# Changing a minibinder against a WG repeat-containing protein

The starting design was a helical minibinder of 65 residues, set against strands and loops of a WG repeat-containing protein from Gammaproteobacteria.

Target sequence, possibly a single domain: RILINNNGVNLSENTFDDIRPFNPDIAVAKIGVYDKHKKIDYRYGYINTHGEWVIPATYTAASDFNNGFAVVSRDVKQIIINASGDITTIVPNKIKMEPLNNGYWLKTFLKNSKGKQISISNEIIKNKDEVVVKNVNPVLVAK

Starting binder: SLSPEQRKERRQIIRIYLRQQGYSEEQAQEAISLYFKSGLSFEDFNLRLEDAVEEGKENFPKIFQ

Folding the sequences together gives this model.
């Protein structure tokens, strides 16, 4: 994909496999990872409105920014980053963080049982630390 | 077969996690050294580290005994 302005002018020399909506001045973009000319995976990063990388495409998963923070995955680990790409919080492997709308997050507590992780409880939090609701049905919240 | 970038990132993740949990920089560096000597996957090491933090352990070499 190619980033263009309202006049159809190409704004960037970069090409992307996809670009999510800007919010408002930053967007998730993904690029392909190739092995012998075959696309084998994707990497996610963040671009400005000029199509320039603000945060390089190194993540295996990335959320939209949610009130100034995003959750990304790298190397089987979730981390929370700010708009500059700085790590602000390490998400323990016993916790899963999923963005909801408007600065809310679904925080799921996990237990390793017989080699697989299972959910034992959850909570909705605001701005990554204020608990608002406990033990909701995740099917009803955002999916 | 870890790349230099992966090694740097794993050090940073362990360090930041432990510093956020109130451990000293010296304790964080000891845990990083232990990870690379352990032969464990990053996921398995982090699960054991999280257990040790939850139990309030101060001496990380014992988390693999």
């Amino acid at each position: 994909r190619i980033l263009i302005n309202n006049n159809g002018v190409n704004l960037s020399e970069n090409t992307f496999d996809d670009i999510r909506p800007f919010n408002p001045d930053i967007a998730v973009a993904k690029i392909g990872v190739y092995d012998k000319h075959k696309k084998i995976d994707y990497r996610y990063g963040y671009i400005n409105t000029h199509g320039e990388w603000v945060i390089p495409a190194t993540y295996t998963a990335a959320s939209d920014f949610n009130n100034g923070f995003a959750v990304v995955s790298r190397d089987v680990k979730q981390i929370i980053i700010n708009a500059s790409g700085d790590i602000t919080t390490i998400v323990p492997n016993k916790i899963k963080m999923e963005p909801l709308n408007n600065g809310y997050w679904l925080k799921t507590f996990l237990k390793n049982s017989k080699g697989k992780q299972i959910s034992i409880s959850n909570e909705i939090i605001k701005n990554k630390d204020e608990v608002v609701v406990k033990n909701v049905n995740p099917v009803l919240v955002a999916k | 077969s870890l790349s230099p970038e992966q090694r740097k990132e794993r050090r940073q993740i362990i360090r930041i996690y432990l510093r956020q949990q109130g451990y000293s920089e010296e304790q964080a560096q000891e845990a990083i050294s232990l990870y690379f000597k352990s032969g464990l996957s990053f996921e398995d090491f982090n699960l054991r580290l999280e257990d040790a933090v939850e139990e309030g352990k101060e001496n990380f070499p014992k988390i693999f005994q």

All structures and binding outcomes described here were computed, and none was measured.

On binder helix 1, E9 and R10 formed salt bridges with target R74 and D75, respectively. Q12, I13, I16 and Y17 covered a patch made of target K77, I87 and I90, while Q20 hydrogen-bonded to the target backbone at T88 and I90.

On binder helix 3, E50 paired with target K77, lay against P92 and N93, and hydrogen-bonded to the backbone of N93 and K94. Binder L47 rested on target K94, whose charge was met by binder D51 and E54.

## Step 1: I16R, E43Q, E54G

In summary, I16R, E43Q and E54G were a predicted setback. No reliable pose emerged, so only the old contacts offer clues. Arginine put a charge where I16 had met hydrophobic target I87 and I90, and glycine could not replace the salt bridge to target K94. E43 had only grazed target V76 and N93.

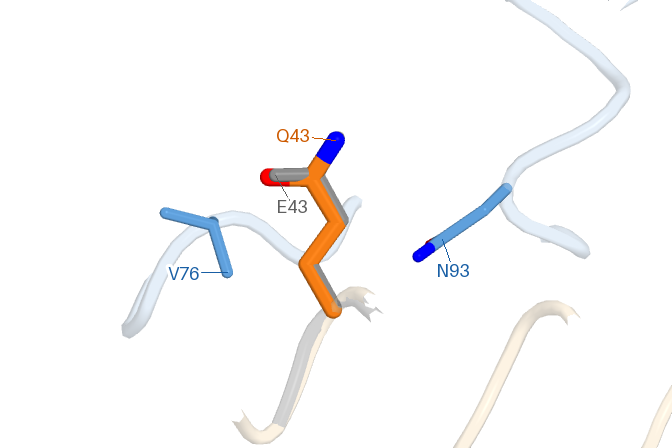
E43Q is overlaid on the earlier pose, with the old side chain gray, the new one orange, and target V76 and N93 blue. These views use one predicted model apiece and draw its polar contacts as dashes; the text counts only contacts that most of the models share.

## Step 2: E9K, F42L, E43P

The binder bearing E9K, F42L and E43P was predicted to engage the target less tightly than the starting design. Its placement was uncertain. Lysine may have repelled target R74, the former partner of E9, and proline may have disturbed helix 3, where F42 and E43 had made only glancing contact.

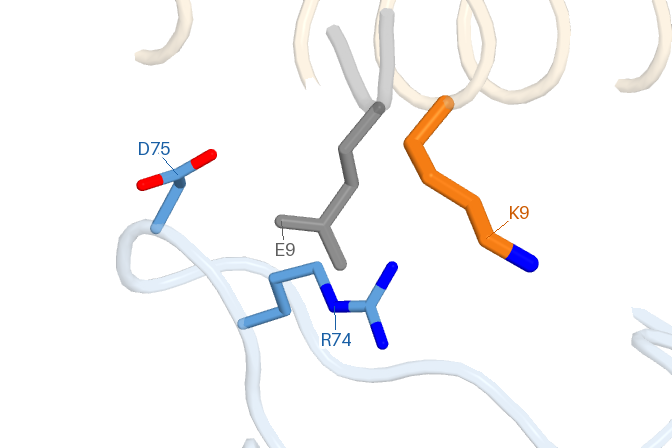
E9K is shown with target R74 and D75.

## Step 3: R10K, F42N, E50Y

The expected effect of R10K, F42N and E50Y was weaker binding, with no dependable pose. Lysine kept the charge that had paired with target D75, but tyrosine lacked the charge that had attracted target K77. Losing the hydrophobic F42 could also have affected the fold.

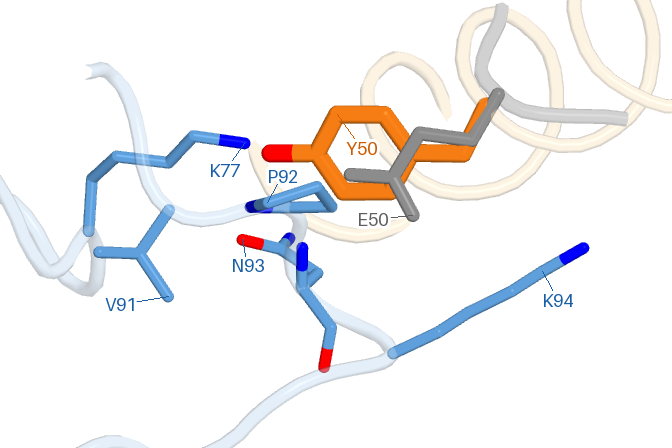
E50Y is overlaid on the earlier pose beside target K77, V91, P92, N93 and K94.

## Step 4: I13S, Q20K, E50I

Together, I13S, Q20K and E50I amounted to a computed setback. The variant could not be placed reliably, and each change had a plausible cost. Serine offered less surface to target K77 and I90, lysine replaced an amide bonded to the target backbone, and the isoleucine side chain could form no hydrogen bonds.

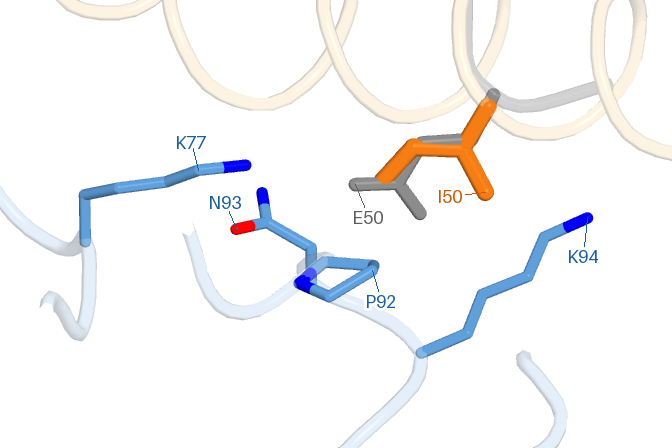
E50I is overlaid on the earlier pose beside target K77, P92, N93 and K94.

## Step 5: Y17D, E50F

With Y17D and E50F, the modelled binder held the target less tightly, so the starting design remained the current lead. The pose was unresolved. Aspartate probably suited hydrophobic target I90 poorly, while phenylalanine could not reproduce the polar contacts of E50.

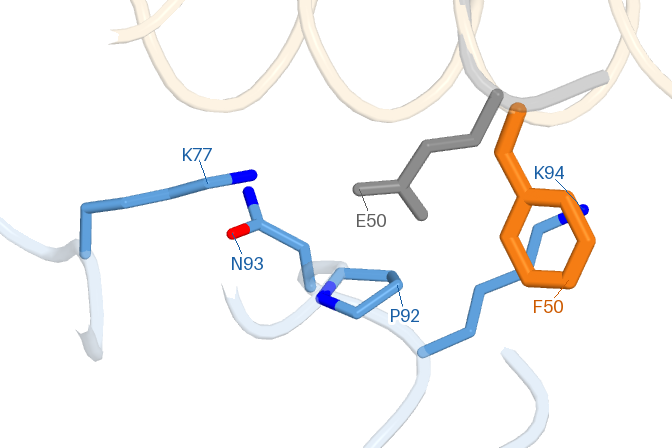
E50F is overlaid on the earlier pose beside target K77, P92, N93 and K94.

## Step 6: G39N, E43N, L47E

The predicted effect of G39N, E43N and L47E was much stronger binding, and all three were carried forward. Where E43 had merely brushed the target, N43 settled against V76 and hydrogen-bonded to N93. Binder position 47 switched its contact from target K94 to N93, and binder E54 now lay against K94 as well as pairing with its charge. Loop position 39 made no lasting contact before or after.

A shorter, neutral amide may have fitted beside target V76 better than a carboxylate did, but no variant separated the three contributions.

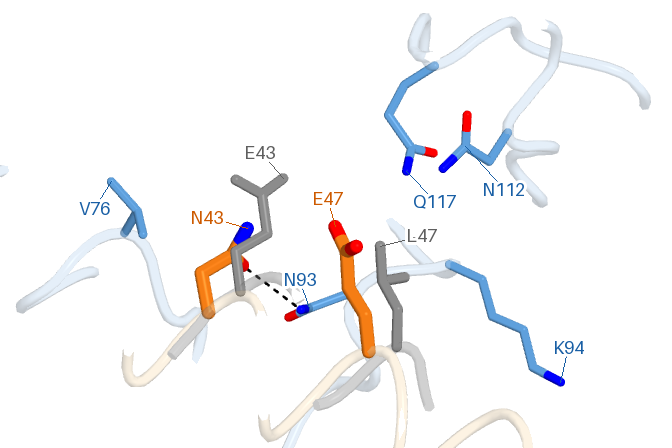
L47E and E43N are shown with target V76, N93, K94, N112 and Q117.

## Step 7: E9L, E47Q

Overall, E9L and E47Q were a predicted setback against the current lead. The pose shifted. L9 touched target R74 without the former salt bridge, and Q47 hydrogen-bonded to target N93, against which E47 had rested. The new bond may not have repaid the lost charge pairing.

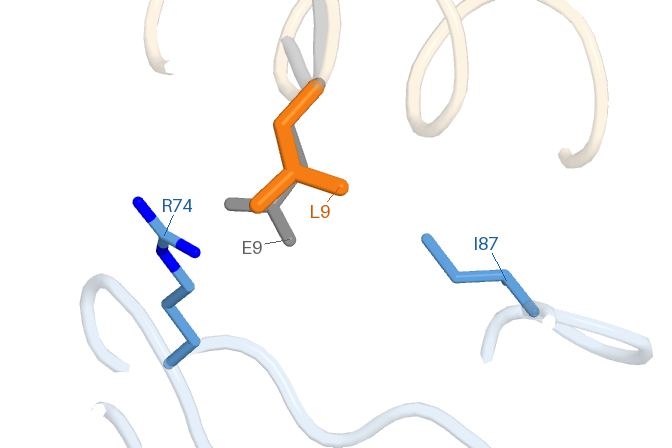
E9L is shown with target R74 and I87, with the old binder overlaid on the new pose.

## Step 8: Q12F, Q20W, E50I

The binder bearing Q12F, Q20W and E50I was predicted to bind far less tightly than the current lead, and its position was unclear. Phenylalanine might have suited target I87, the neighbor of Q12. However, Q20 had bonded to the target backbone at I90, and E50 at N93 and K94, roles their hydrophobic replacements were unlikely to fill.

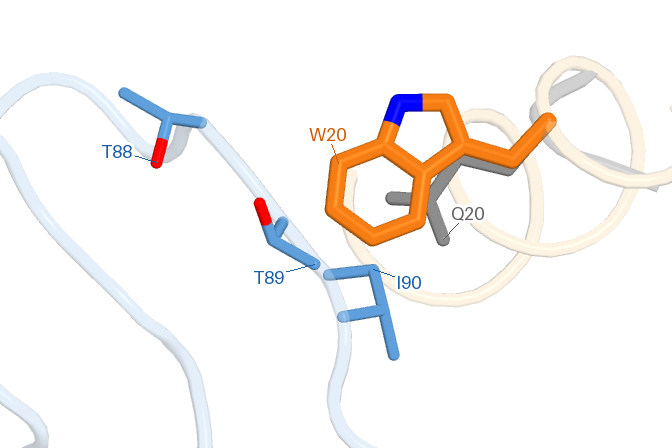
Q20W is overlaid on the earlier pose beside target T88, T89 and I90.

## Step 9: E50F

The expected effect of E50F alone was much weaker binding, without a trustworthy pose. Glutamate can accept hydrogen bonds from backbone NH groups, which probably explains its fit at target N93 and K94. Phenylalanine added bulk and offered no comparable acceptor.

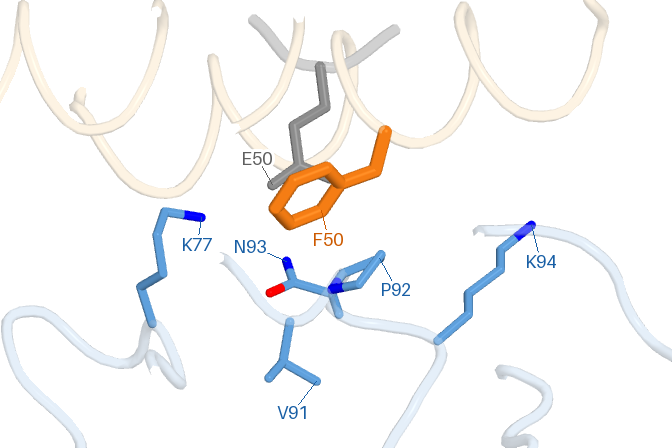
E50F is shown with target K77, V91, P92, N93 and K94.

## Step 10: E50S

In short, E50S was a large computed setback. Even this small polar residue gave no reliable placement, so excess bulk could not be the whole explanation at position 50. The target loop from P92 to K94 seemed to need the reach of glutamate, its charge, or both.

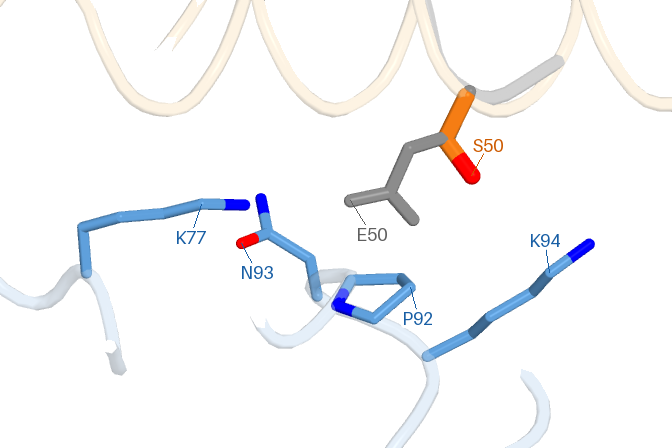
E50S is overlaid on the earlier pose beside target K77, P92, N93 and K94.

## Step 11: E9Q, E54K

With E9Q and E54K, the modelled binder engaged the target far less tightly than the current lead and had no settled pose. Glutamine removed the charge that had paired with target R74, while lysine reversed the one facing target K94. Both basic residues probably favored acidic partners.

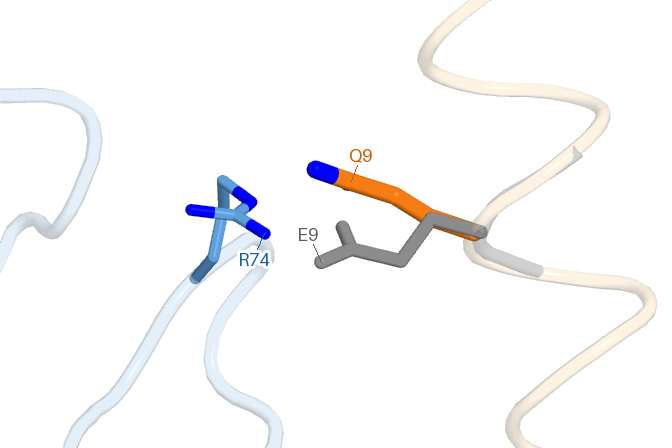
E9Q is overlaid on the earlier pose beside target R74.

## Step 12: Q20V, E47T, E50H

The predicted effect of Q20V, E47T and E50H was much weaker binding. The new contacts could not be established. Valine lacked the amide that had bonded to target I90, and histidine was a poor mimic of E50. Threonine replaced a residue touching target N93 and, being beta-branched like valine, may have destabilized its helix.

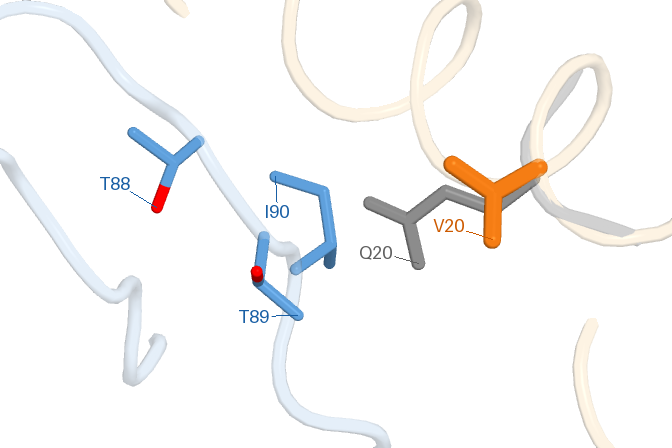
Q20V is overlaid on the earlier pose beside target T88, T89 and I90.

## Step 13: Q21M

In summary, Q21M was a predicted improvement, and it joined the current lead. Neither residue at this helix 1 position contacted the target consistently. Elsewhere, binder E9 no longer sat near the like charge of target D75, and E54 stopped resting on target K94. Less repulsion or a steadier helix may have helped, but the contacts did not settle the cause.

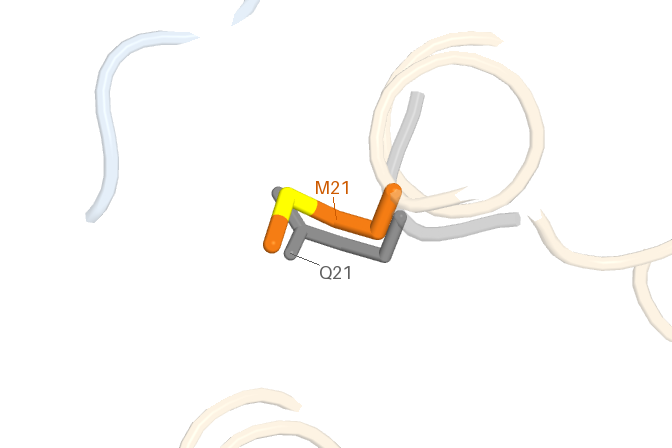
Q21M is shown with no target residue near enough to draw.

## Step 14: Y23R, N59D

The binder bearing Y23R and N59D was predicted to engage the target more tightly than the current lead, and both changes were kept. These positions lay in binder loops and had no persistent target contact before or after, so the contacts did not explain the gain.

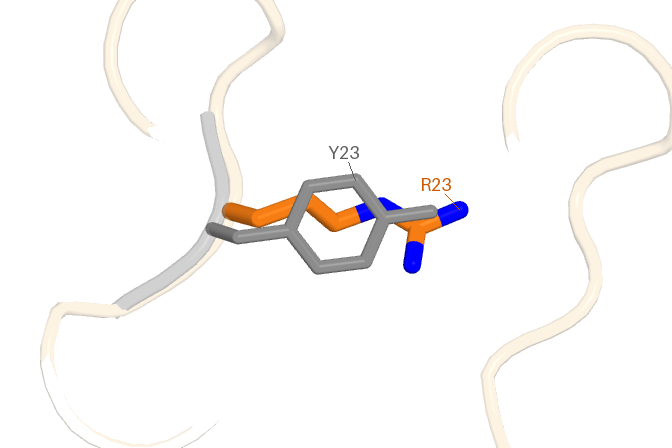
Y23R is shown with no target residue near enough to draw.

## Step 15: Y17L, Q20N, N46I

The expected effect of Y17L, Q20N and N46I was much weaker binding, with an uncertain pose. Leucine removed the ring that had covered target I90 and P92. Asparagine, one methylene shorter than glutamine, may have fallen short of the I90 backbone. N46 had only skimmed target K77 and N93.

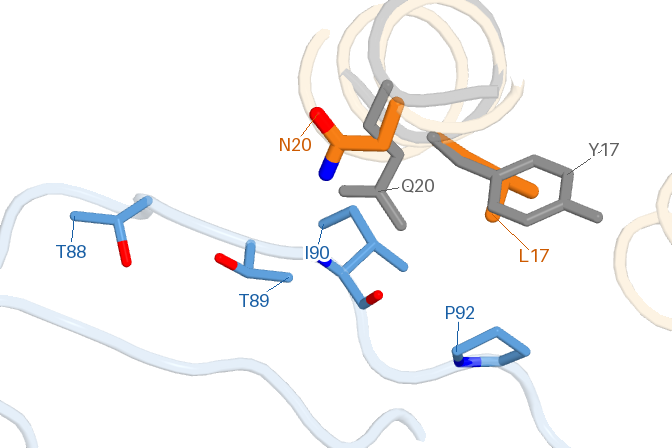
Q20N and Y17L are overlaid on the earlier pose beside target T88, T89, I90 and P92.

## Step 16: Y17F

On balance, Y17F was computed to be about neutral, and the current lead kept tyrosine. Phenylalanine covered target I90 and P92 as tyrosine had, suggesting that the hydroxyl group contributed little.

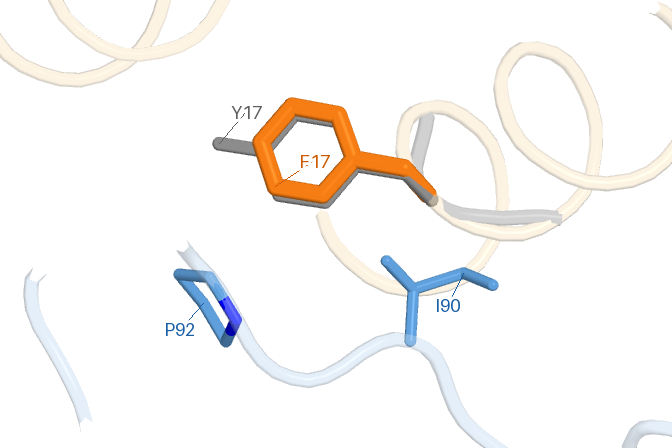
Y17F is shown with target I90 and P92.

## Step 17: R10H, Q20N, E50Y

With R10H, Q20N and E50Y, the binder was predicted to hold far less tightly than the current lead and could not be positioned with confidence. Mostly uncharged histidine probably gave up the salt bridge to target D75. Asparagine shortened the reach toward target I90, and tyrosine removed the carboxylate that had engaged target K77 and N93.

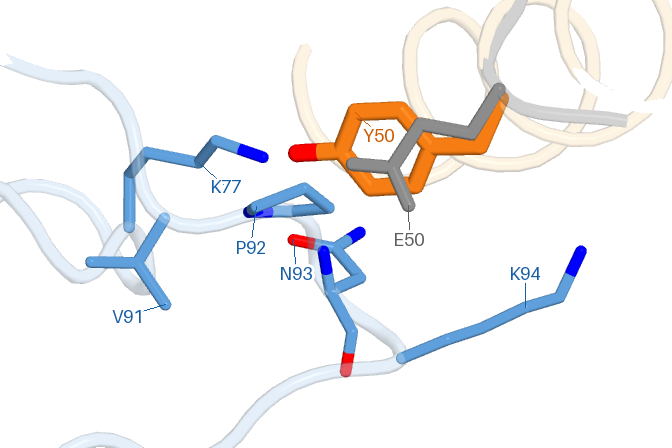
E50Y is overlaid on the earlier pose beside target K77, V91, P92, N93 and K94.

## What this target wants from a binder

The best design came from step 14 and carried Q21M, Y23R, G39N, E43N, L47E and N59D. Its predicted binding was far better than that of the starting design, and its interface was modelled with confidence.

Final binder: SLSPEQRKERRQIIRIYLRQMGRSEEQAQEAISLYFKSNLSFNDFNERLEDAVEEGKEDFPKIFQ

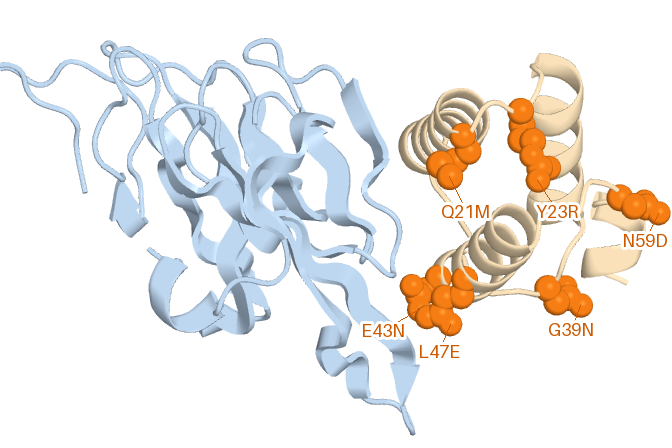
The final complex is shown with the target pale blue, the binder pale orange, and side chains that differ from the start as orange spheres.

The predictions most clearly favored glutamate at binder position 50, facing target K77, P92 and the N93 backbone. Nearby on helix 3, the best design had a neutral amide at 43 for target V76 and N93, and acids at 51 and 54 for target K94.

On helix 1, the favored arrangement paired binder E9 with target R74 and binder R10 with target D75. Hydrophobic I13 and I16 covered the patch around target I87 and I90, either tyrosine or phenylalanine served at 17, and Q20 reached the I90 backbone. Apart from positions 17 and 50, these preferences rested on modelled contacts and grouped changes.

The predictions argued against replacing E50, neutralizing or reversing paired charges, and putting polar residues on the hydrophobic patch. They favored preserving those contacts while varying the rim of the interface and positions beyond it.